Scientist: The target is a bacterial putative pre-16S rRNA nuclease, with this sequence: MRILCLDIGEKRIGVAISDEEALFARGLKSIERDGKEIERIKKLIEEYNVGEIVFGLPLRLDGSMSTQTEKTLSFIENLKKHISLPFIPWDERLTTKQAESILLQADLSRKKRKKLIDKLSAQIILQNYLDSKNIKKNLSEEIEL

The starting minibinder is: QRLKRRIIRSLEEFIEKFGGNPRARRILEALLNAVETGSPRMEDDYRDFLRFFLGDNEEEEDYVELNSDEGDYADIMFFAFFMRRLLELRRQQ

Here is the predicted structure of the unmutated complex.
Amino acid sequence: MRILCLDIGEKRIGVAISDEEALFARGLKSIERDGKEIERIKKLIEEYNVGEIVFGLPLRLDGSMSTQTEKTLSFIENLKKHISLPFIPWDERLTTKQAESILLQADLSRKKRKKLIDKLSAQIILQNYLDSKNIKKNLSEEIEL
Amino acid sequence: QRLKRRIIRSLEEFIEKFGGNPRARRILEALLNAVETGSPRMEDDYRDFLRFFLGDNEEEEDYVELNSDEGDYADIMFFAFFMRRLLELRRQQ
């Protein structure tokens, strides 16, 4: 079972998918916001046998909600009417810091760092979620054994 | 173990794709060896990799041009996240 990640934008939805073991994220082609996006999301769920949906929650740096946050939540509520899977919000603030730290080690300028992070946002969000989930899974498996 | 194996596979794929560039090949082979042996140079070799493939090297004659339409930037960033995770796990042990 794979995990699908959505980064809800105004014109496009960034998309990433996990491997079957939920260890590594891979970016997929983004989805256009043209009125058929729910159909396309449902096709991806079937094609990849998706069991969980993660979505980026675009909070302000102080943790407060923005207009973009409200638009994202509204889209997700509509999506829930058509899809009976768990929807997991994921805070984007930490993923931005992690990606920026990597790009700083590469001596990439601030403007180029922002461009690259924006292009890879869904993938970065999903990888952060997977890393967090795998730590918790290891602890749970220890307890059960 | 699984993370290390994934990292090694990625480095082997990068060597096939970018190894025609001699500087890229040296950087990739050094990092591959560091990962395989658990070398204390692993973090330094990782930084050399990041600077070469992701850095602002457009004016250098021997840089490697990454094709965003073929997913090269995504592949490099995936690898960077995997390496960061490996380095974190080593510090915890």

Colleague: All the structures and binding outcomes here are computed predictions, not measurements.

Scientist: What does F81M+F82D do in the binder's helix 4?

Colleague: Predicted binding stays about the same, so the start remains the baseline. Methionine keeps most of F81's hydrophobic contacts, with target A99, I102 and I124, while aspartate gives up F82's contact with target F24. Neither binder ring appears essential.

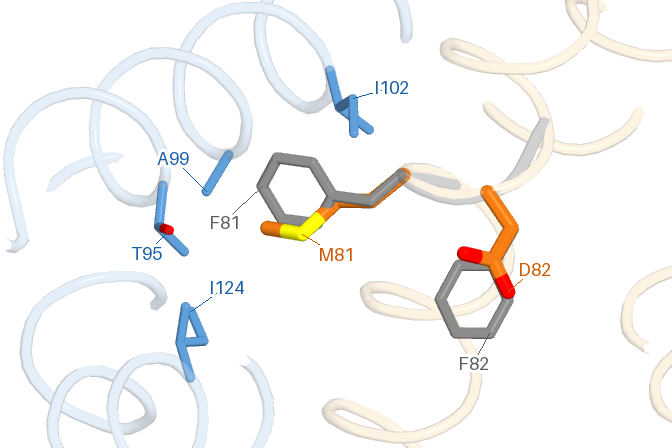
F81M+F82D near target A99, I102 and I124, with the old binder overlaid on the new pose, old side chains gray, new ones orange and target residues blue. Dashes in these pictures mark polar contacts in a single prediction; the discussion ignores those that don't recur across predictions.

Scientist: What about D56W+E58W+F81W?

Colleague: That candidate is predicted to diminish binding. In the loop after helix 3, binder D56 and E58 both form salt bridges with target K112, which tryptophan cannot do. Lost charge pairing is a plausible cause, as is crowding at 81, but the model cannot place this binder reliably.

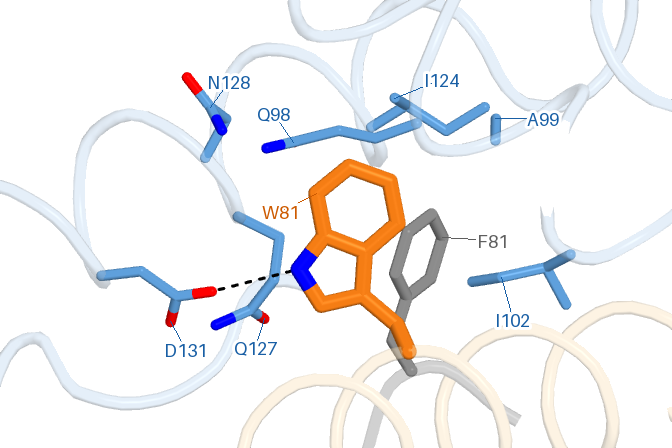
F81W among target Q98, A99, I102 and I124.

Scientist: And S68T+M77L?

Colleague: Predicted binding diminishes. The binder's loop residue S68 only grazes target K119, whereas M77 on helix 4 nestles against target I102, L103 and L120. Branched leucine may fit that patch less well than flexible methionine, though there is no dependable pose to check.

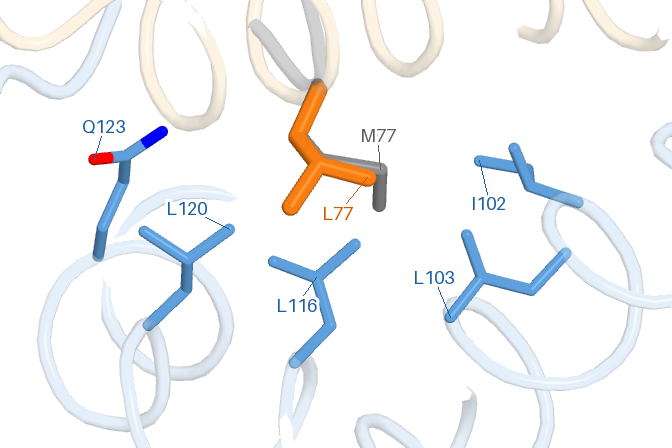
M77L overlaid on the earlier pose, near target I102, L103 and L120.

Scientist: How does R2K+R51Q fare?

Colleague: It leaves predicted binding essentially unchanged. On helix 3, glutamine keeps R51's contact with target A106 and replaces the salt bridge to D107 with a hydrogen bond, so a neutral polar group seems adequate. On helix 1, R2 has no steady partner, and lysine only brushes target E142.

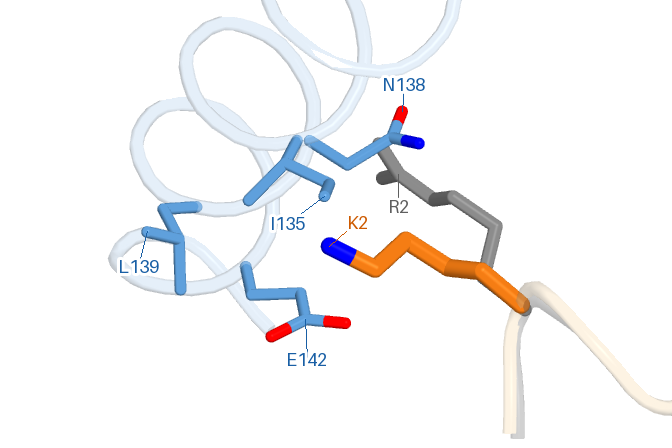
R2K near target L139 and E142, with the old binder overlaid on the new pose.

Scientist: What happens with L50I+G55M+F78N?

Colleague: Binding is predicted to hold level. Binder position 50 loses target I102 but keeps Q105 and A106, position 55 stays marginal, and D56 loses its hydrogen bond to the target's S109 backbone. On helix 4, asparagine trades F78's packing against target A25 and Q123 for hydrogen bonds to both, which may compensate.

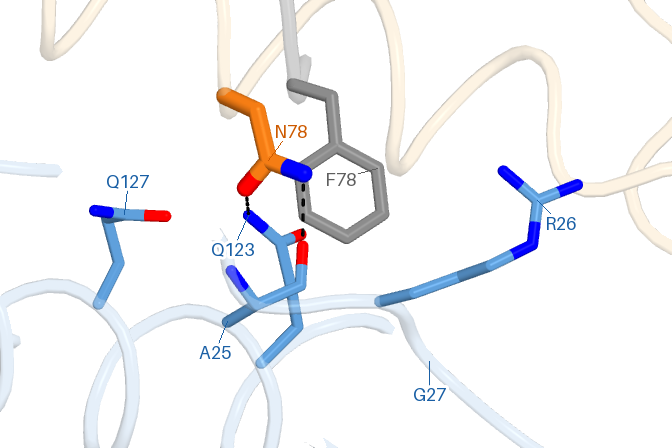
F78N beside target A25, R26 and Q123.

Scientist: And R2H+Y46Q+R51L?

Colleague: These edits are expected to diminish binding. In the baseline, R2 has no steady contact and Y46, on helix 3, skims target I102 and Q105. Leucine at 51, unlike glutamine, offers target D107 no polar partner. That could matter, but the pose is uncertain and no edit is isolated.

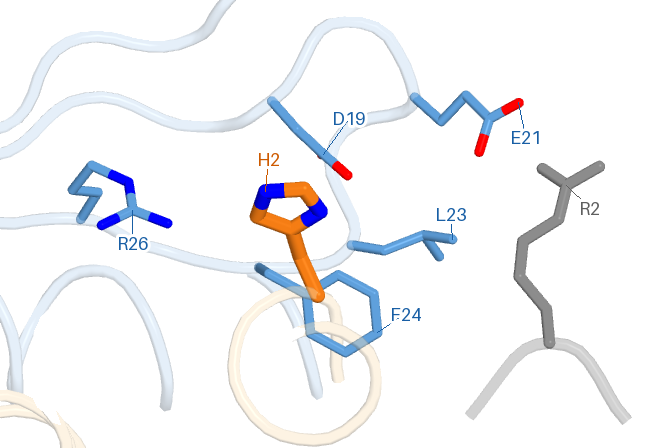
R2H overlaid on the earlier pose, near target D19, E21 and F24.

Scientist: What does R47M+D56F+E58D give?

Colleague: Diminished binding is the prediction, with no trustworthy pose. Binder R47 hardly reaches target Q105, so the loop is the likelier cause. Phenylalanine cannot reproduce D56's bonds to target K112 and S109, and aspartate at 58 keeps the charge but shortens its reach.

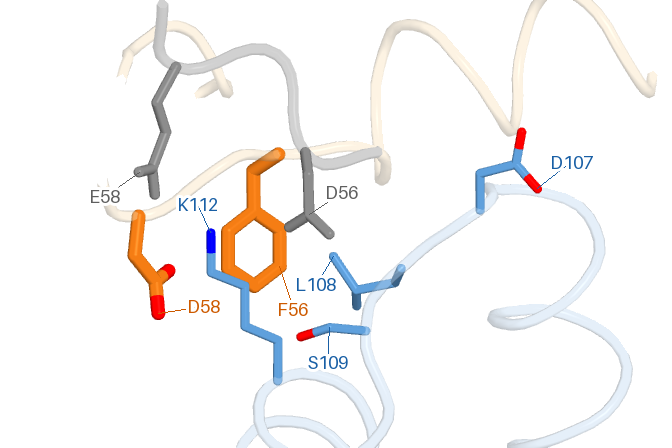
D56F+E58D overlaid on the earlier pose, near target S109 and K112.

Scientist: How about F81Y+R85V, both on helix 4?

Colleague: The pair is predicted to diminish binding. Tyrosine adds a hydroxyl where F81 meets target A99, I102 and I124, and valine removes the long, charged side chain lying against target I135. Without a settled pose, either could be responsible.

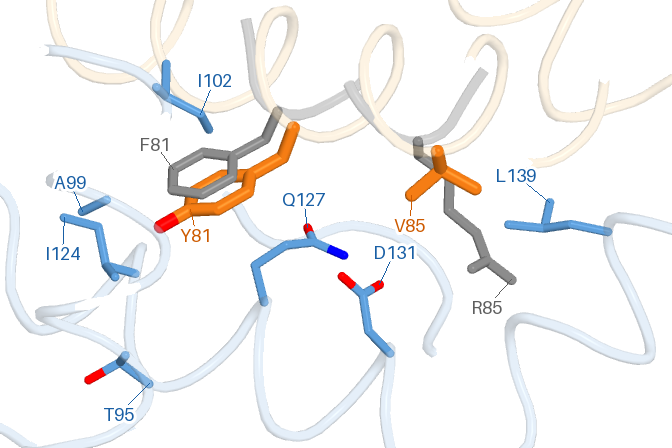
F81Y+R85V near target I102, I124, D131 and L139.

Scientist: And D56F+M77V?

Colleague: Modelled binding diminishes, and the start is still the baseline. The binder's loop loses an acid facing target K112, while valine may be too short to fill M77's place against target I102, L103 and L120. Both are inferences, since the candidate's placement is unresolved.

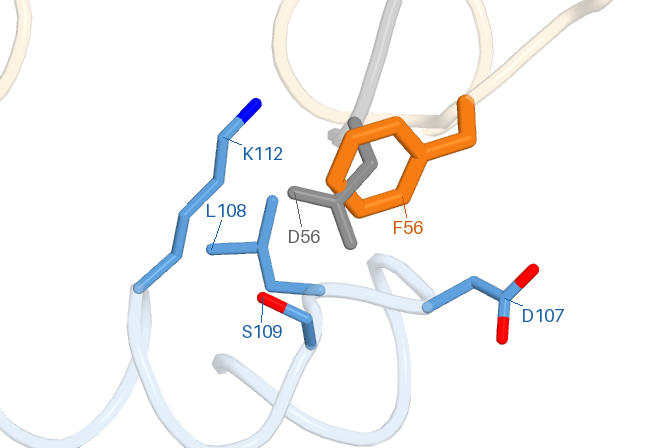
D56F beside target L108, S109 and K112.

Scientist: What comes of Q1S+R84E+L86Y?

Colleague: It is predicted to boost binding greatly and becomes the baseline. On helix 4, glutamate keeps R84's contact with target I102 and adds a hydrogen bond to Q105. Positions 1 and 86 have no steady contacts before or after. Elsewhere, binder A74 gains target G27, D75 pairs with target R26, and F78 reaches target F24, while F81 leaves target A99 and I124. The helix seems to settle differently, though no single edit can take the credit.

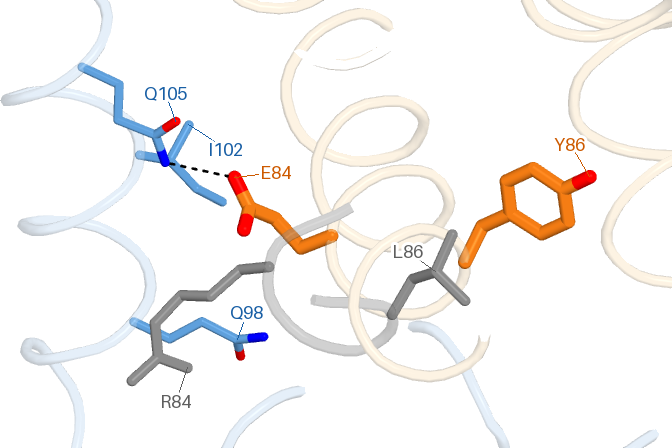
R84E+L86Y with target Q98, I102 and Q105.

Scientist: What does D56F+F81L do to that baseline?

Colleague: Predicted binding diminishes sharply, and no reliable pose emerges. Leucine replaces a ring that now touches target F24, Q98, I102, Q123 and Q127. Still, suspicion falls on losing D56's bonds to target K112 and S109, since the earlier candidates lacking that aspartate also fall behind.

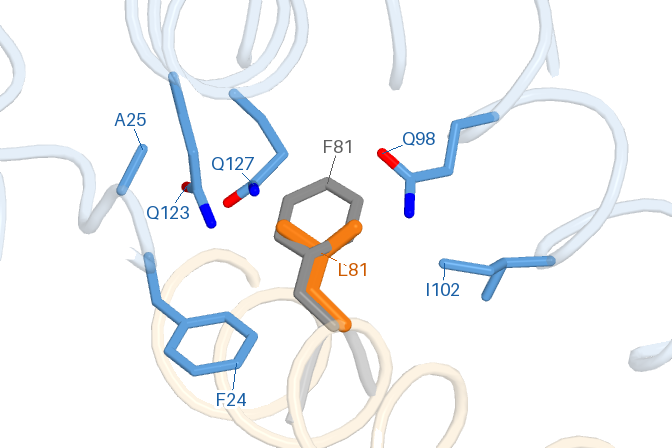
F81L overlaid on the earlier pose, near target F24, Q98 and Q127.

Scientist: And L54V+A74Y?

Colleague: This candidate is predicted to diminish binding greatly. On helix 3, valine exchanges L54's glancing contacts for packing against target A106. On helix 4, tyrosine keeps target G27 and lies against L120 and Q123, but A74's backbone hydrogen bond to Q123 disappears. So do the salt bridges from binder R2 and E58 to target E21 and K112. Perhaps the large ring displaces a helix that alanine lets sit close.

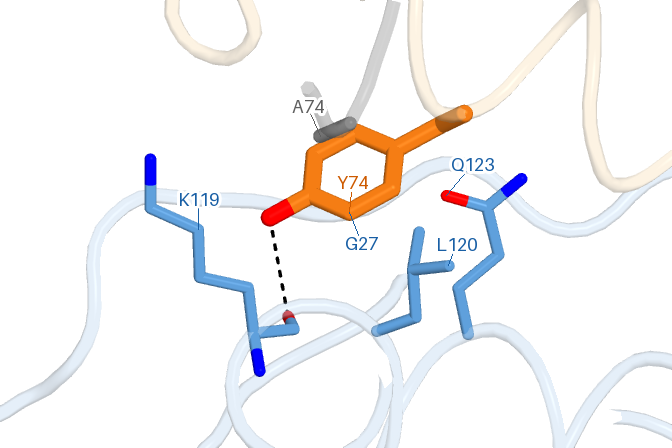
A74Y among target G27, L120 and Q123.

Scientist: How does R47D+F81S compare?

Colleague: Little changes in predicted binding. Binder position 47 remains at the fringe of target Q105, and serine keeps only target F24 from F81's broad set of partners. Binder R51 also loses its salt bridge to target D107, and E84 its hydrogen bond to target Q105. The contacts don't explain why this is tolerated.

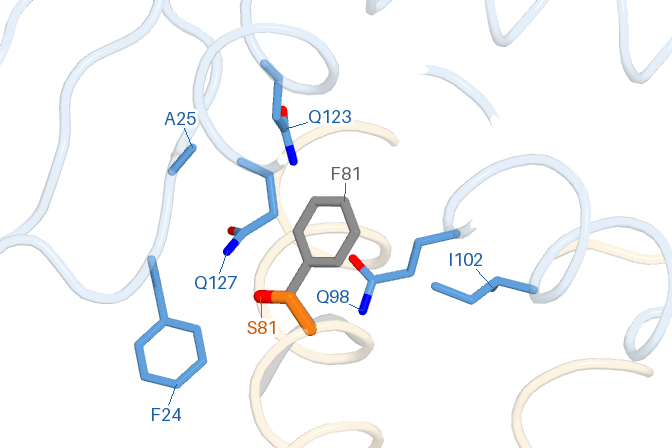
F81S near target F24, Q98 and I102.

Scientist: What about R51M+M77L?

Colleague: Binding is expected to diminish steeply. Methionine at 51 keeps target A106 but cannot pair with D107. Leucine at 77 keeps target I102 and L120 and swaps A99 for I124, while binder R2, L3 and S68 lose contacts. Since the previous candidate tolerates losing the D107 bridge, an altered fit at 77 looks the likelier cause.

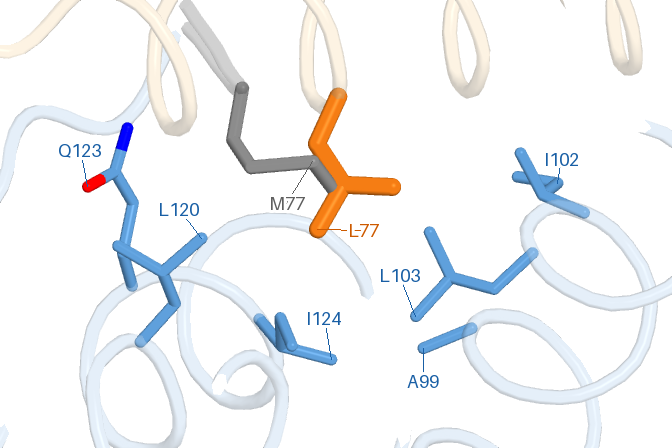
M77L among target A99, I102, L120 and I124.

Scientist: And S68D+F78L?

Colleague: A large boost in binding is predicted, making this the baseline. In the loop before helix 4, aspartate turns S68's hydrogen bond with target K119 into a salt bridge, and binder Y73 now leans on that lysine too. Leucine at 78 retains target F24 and R26 while releasing A25. The new charge pair is an appealing explanation, although the two edits aren't separated.

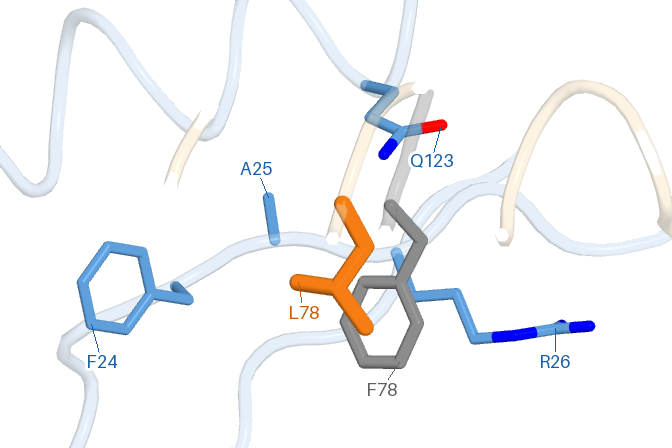
F78L beside target F24, A25 and R26.

Scientist: What happens with F81N+F82M?

Colleague: They are predicted to boost binding, and both join the baseline. Asparagine gives up target A99 and I102, keeps F24 and Q127, and hydrogen-bonds to Q98, so an amide may suit this glutamine-lined spot. Methionine preserves F82's contact with target F24. Elsewhere, binder R51 regains its bridge to target D107, and G71 and L89 reach target R26 and I143 respectively, though L54 and E84 shed some contacts.

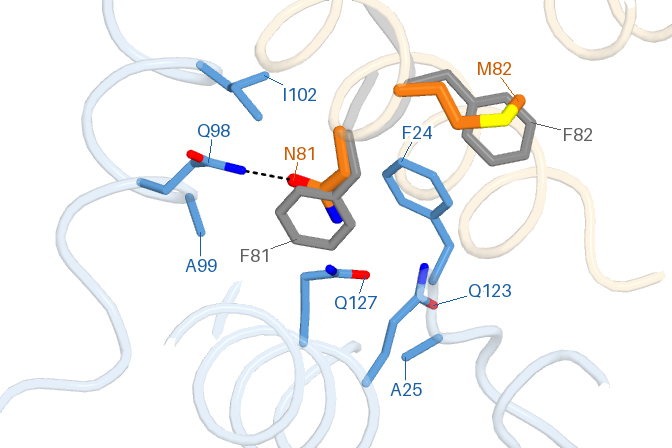
F81N+F82M near target F24, Q98 and Q127.

Scientist: How does E84N+Y86V fare?

Colleague: Predicted binding is about even, so the baseline stays. Asparagine loses E84's hydrogen bond to target Q105 and only skims Q98 and I102, while valine drops Y86's faint contact with target I143. Neither E84 nor Y86 seems essential here, so their earlier gain may owe more to the residues they replace, such as R84.

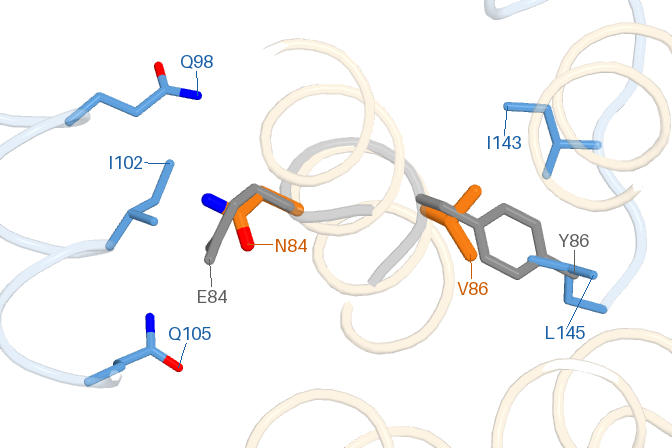
E84N+Y86V with target I102, Q105 and I143.

Scientist: And R2K+L78M?

Colleague: No appreciable shift in binding is predicted, and neither edit is kept. Lysine loses R2's packing and backbone hydrogen bond with target E142. Methionine keeps target F24 and R26 and adds A25, while binder G71, Y73 and A74 lose contacts. The gain may offset the losses.

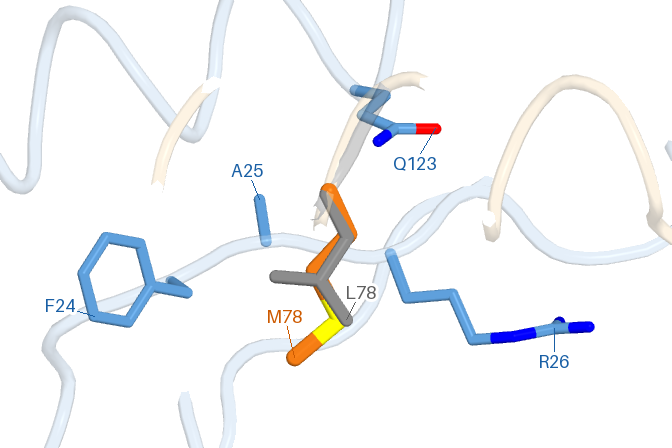
L78M beside target F24, A25 and R26.

Scientist: Which candidate comes out best overall?

Colleague: The one carrying Q1S+S68D+F78L+F81N+F82M+R84E+L86Y, which is predicted to bind far better than the start: SRLKRRIIRSLEEFIEKFGGNPRARRILEALLNAVETGSPRMEDDYRDFLRFFLGDNEEEEDYVELNDDEGDYADIMLFANMMERYLELRRQQ

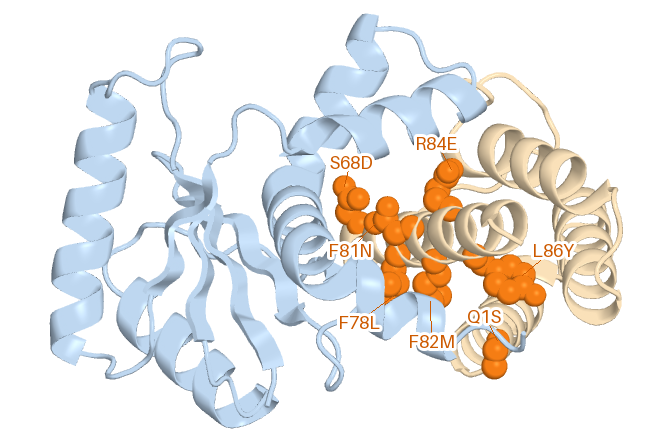
The final complex, with the target pale blue, the binder pale orange and side chains that differ from the start as orange spheres.

Scientist: So what does this target want from a binder?

Colleague: The predictions favor a closely fitting helix 4 flanked by acidic loops. On that helix, they favor small A74 against target G27, flexible M77 against target I102 and L120, and medium-sized hydrophobic residues at 78 and 82 around target F24. Aromatic rings appear unnecessary at 78, 81 and 82, and an amide at 81 can bond to target Q98. Glutamate and asparagine both serve at 84.

Around that core, acids meet the target's basic residues: binder D56 and E58 pair with K112, D68 with K119, and D75 with R26. Helix 3 supplies hydrophobic L50 against target I102 and A106, and arginine or glutamine at 51 for target D107.

The predictions argue against aromatic replacements for D56, branched residues at 77, nonpolar ones at 51, a bulky ring at 74, and anything larger than phenylalanine at 81. Each of those comes bundled with other edits, so the best-supported cautions are the most repeated ones: keep D56 and M77.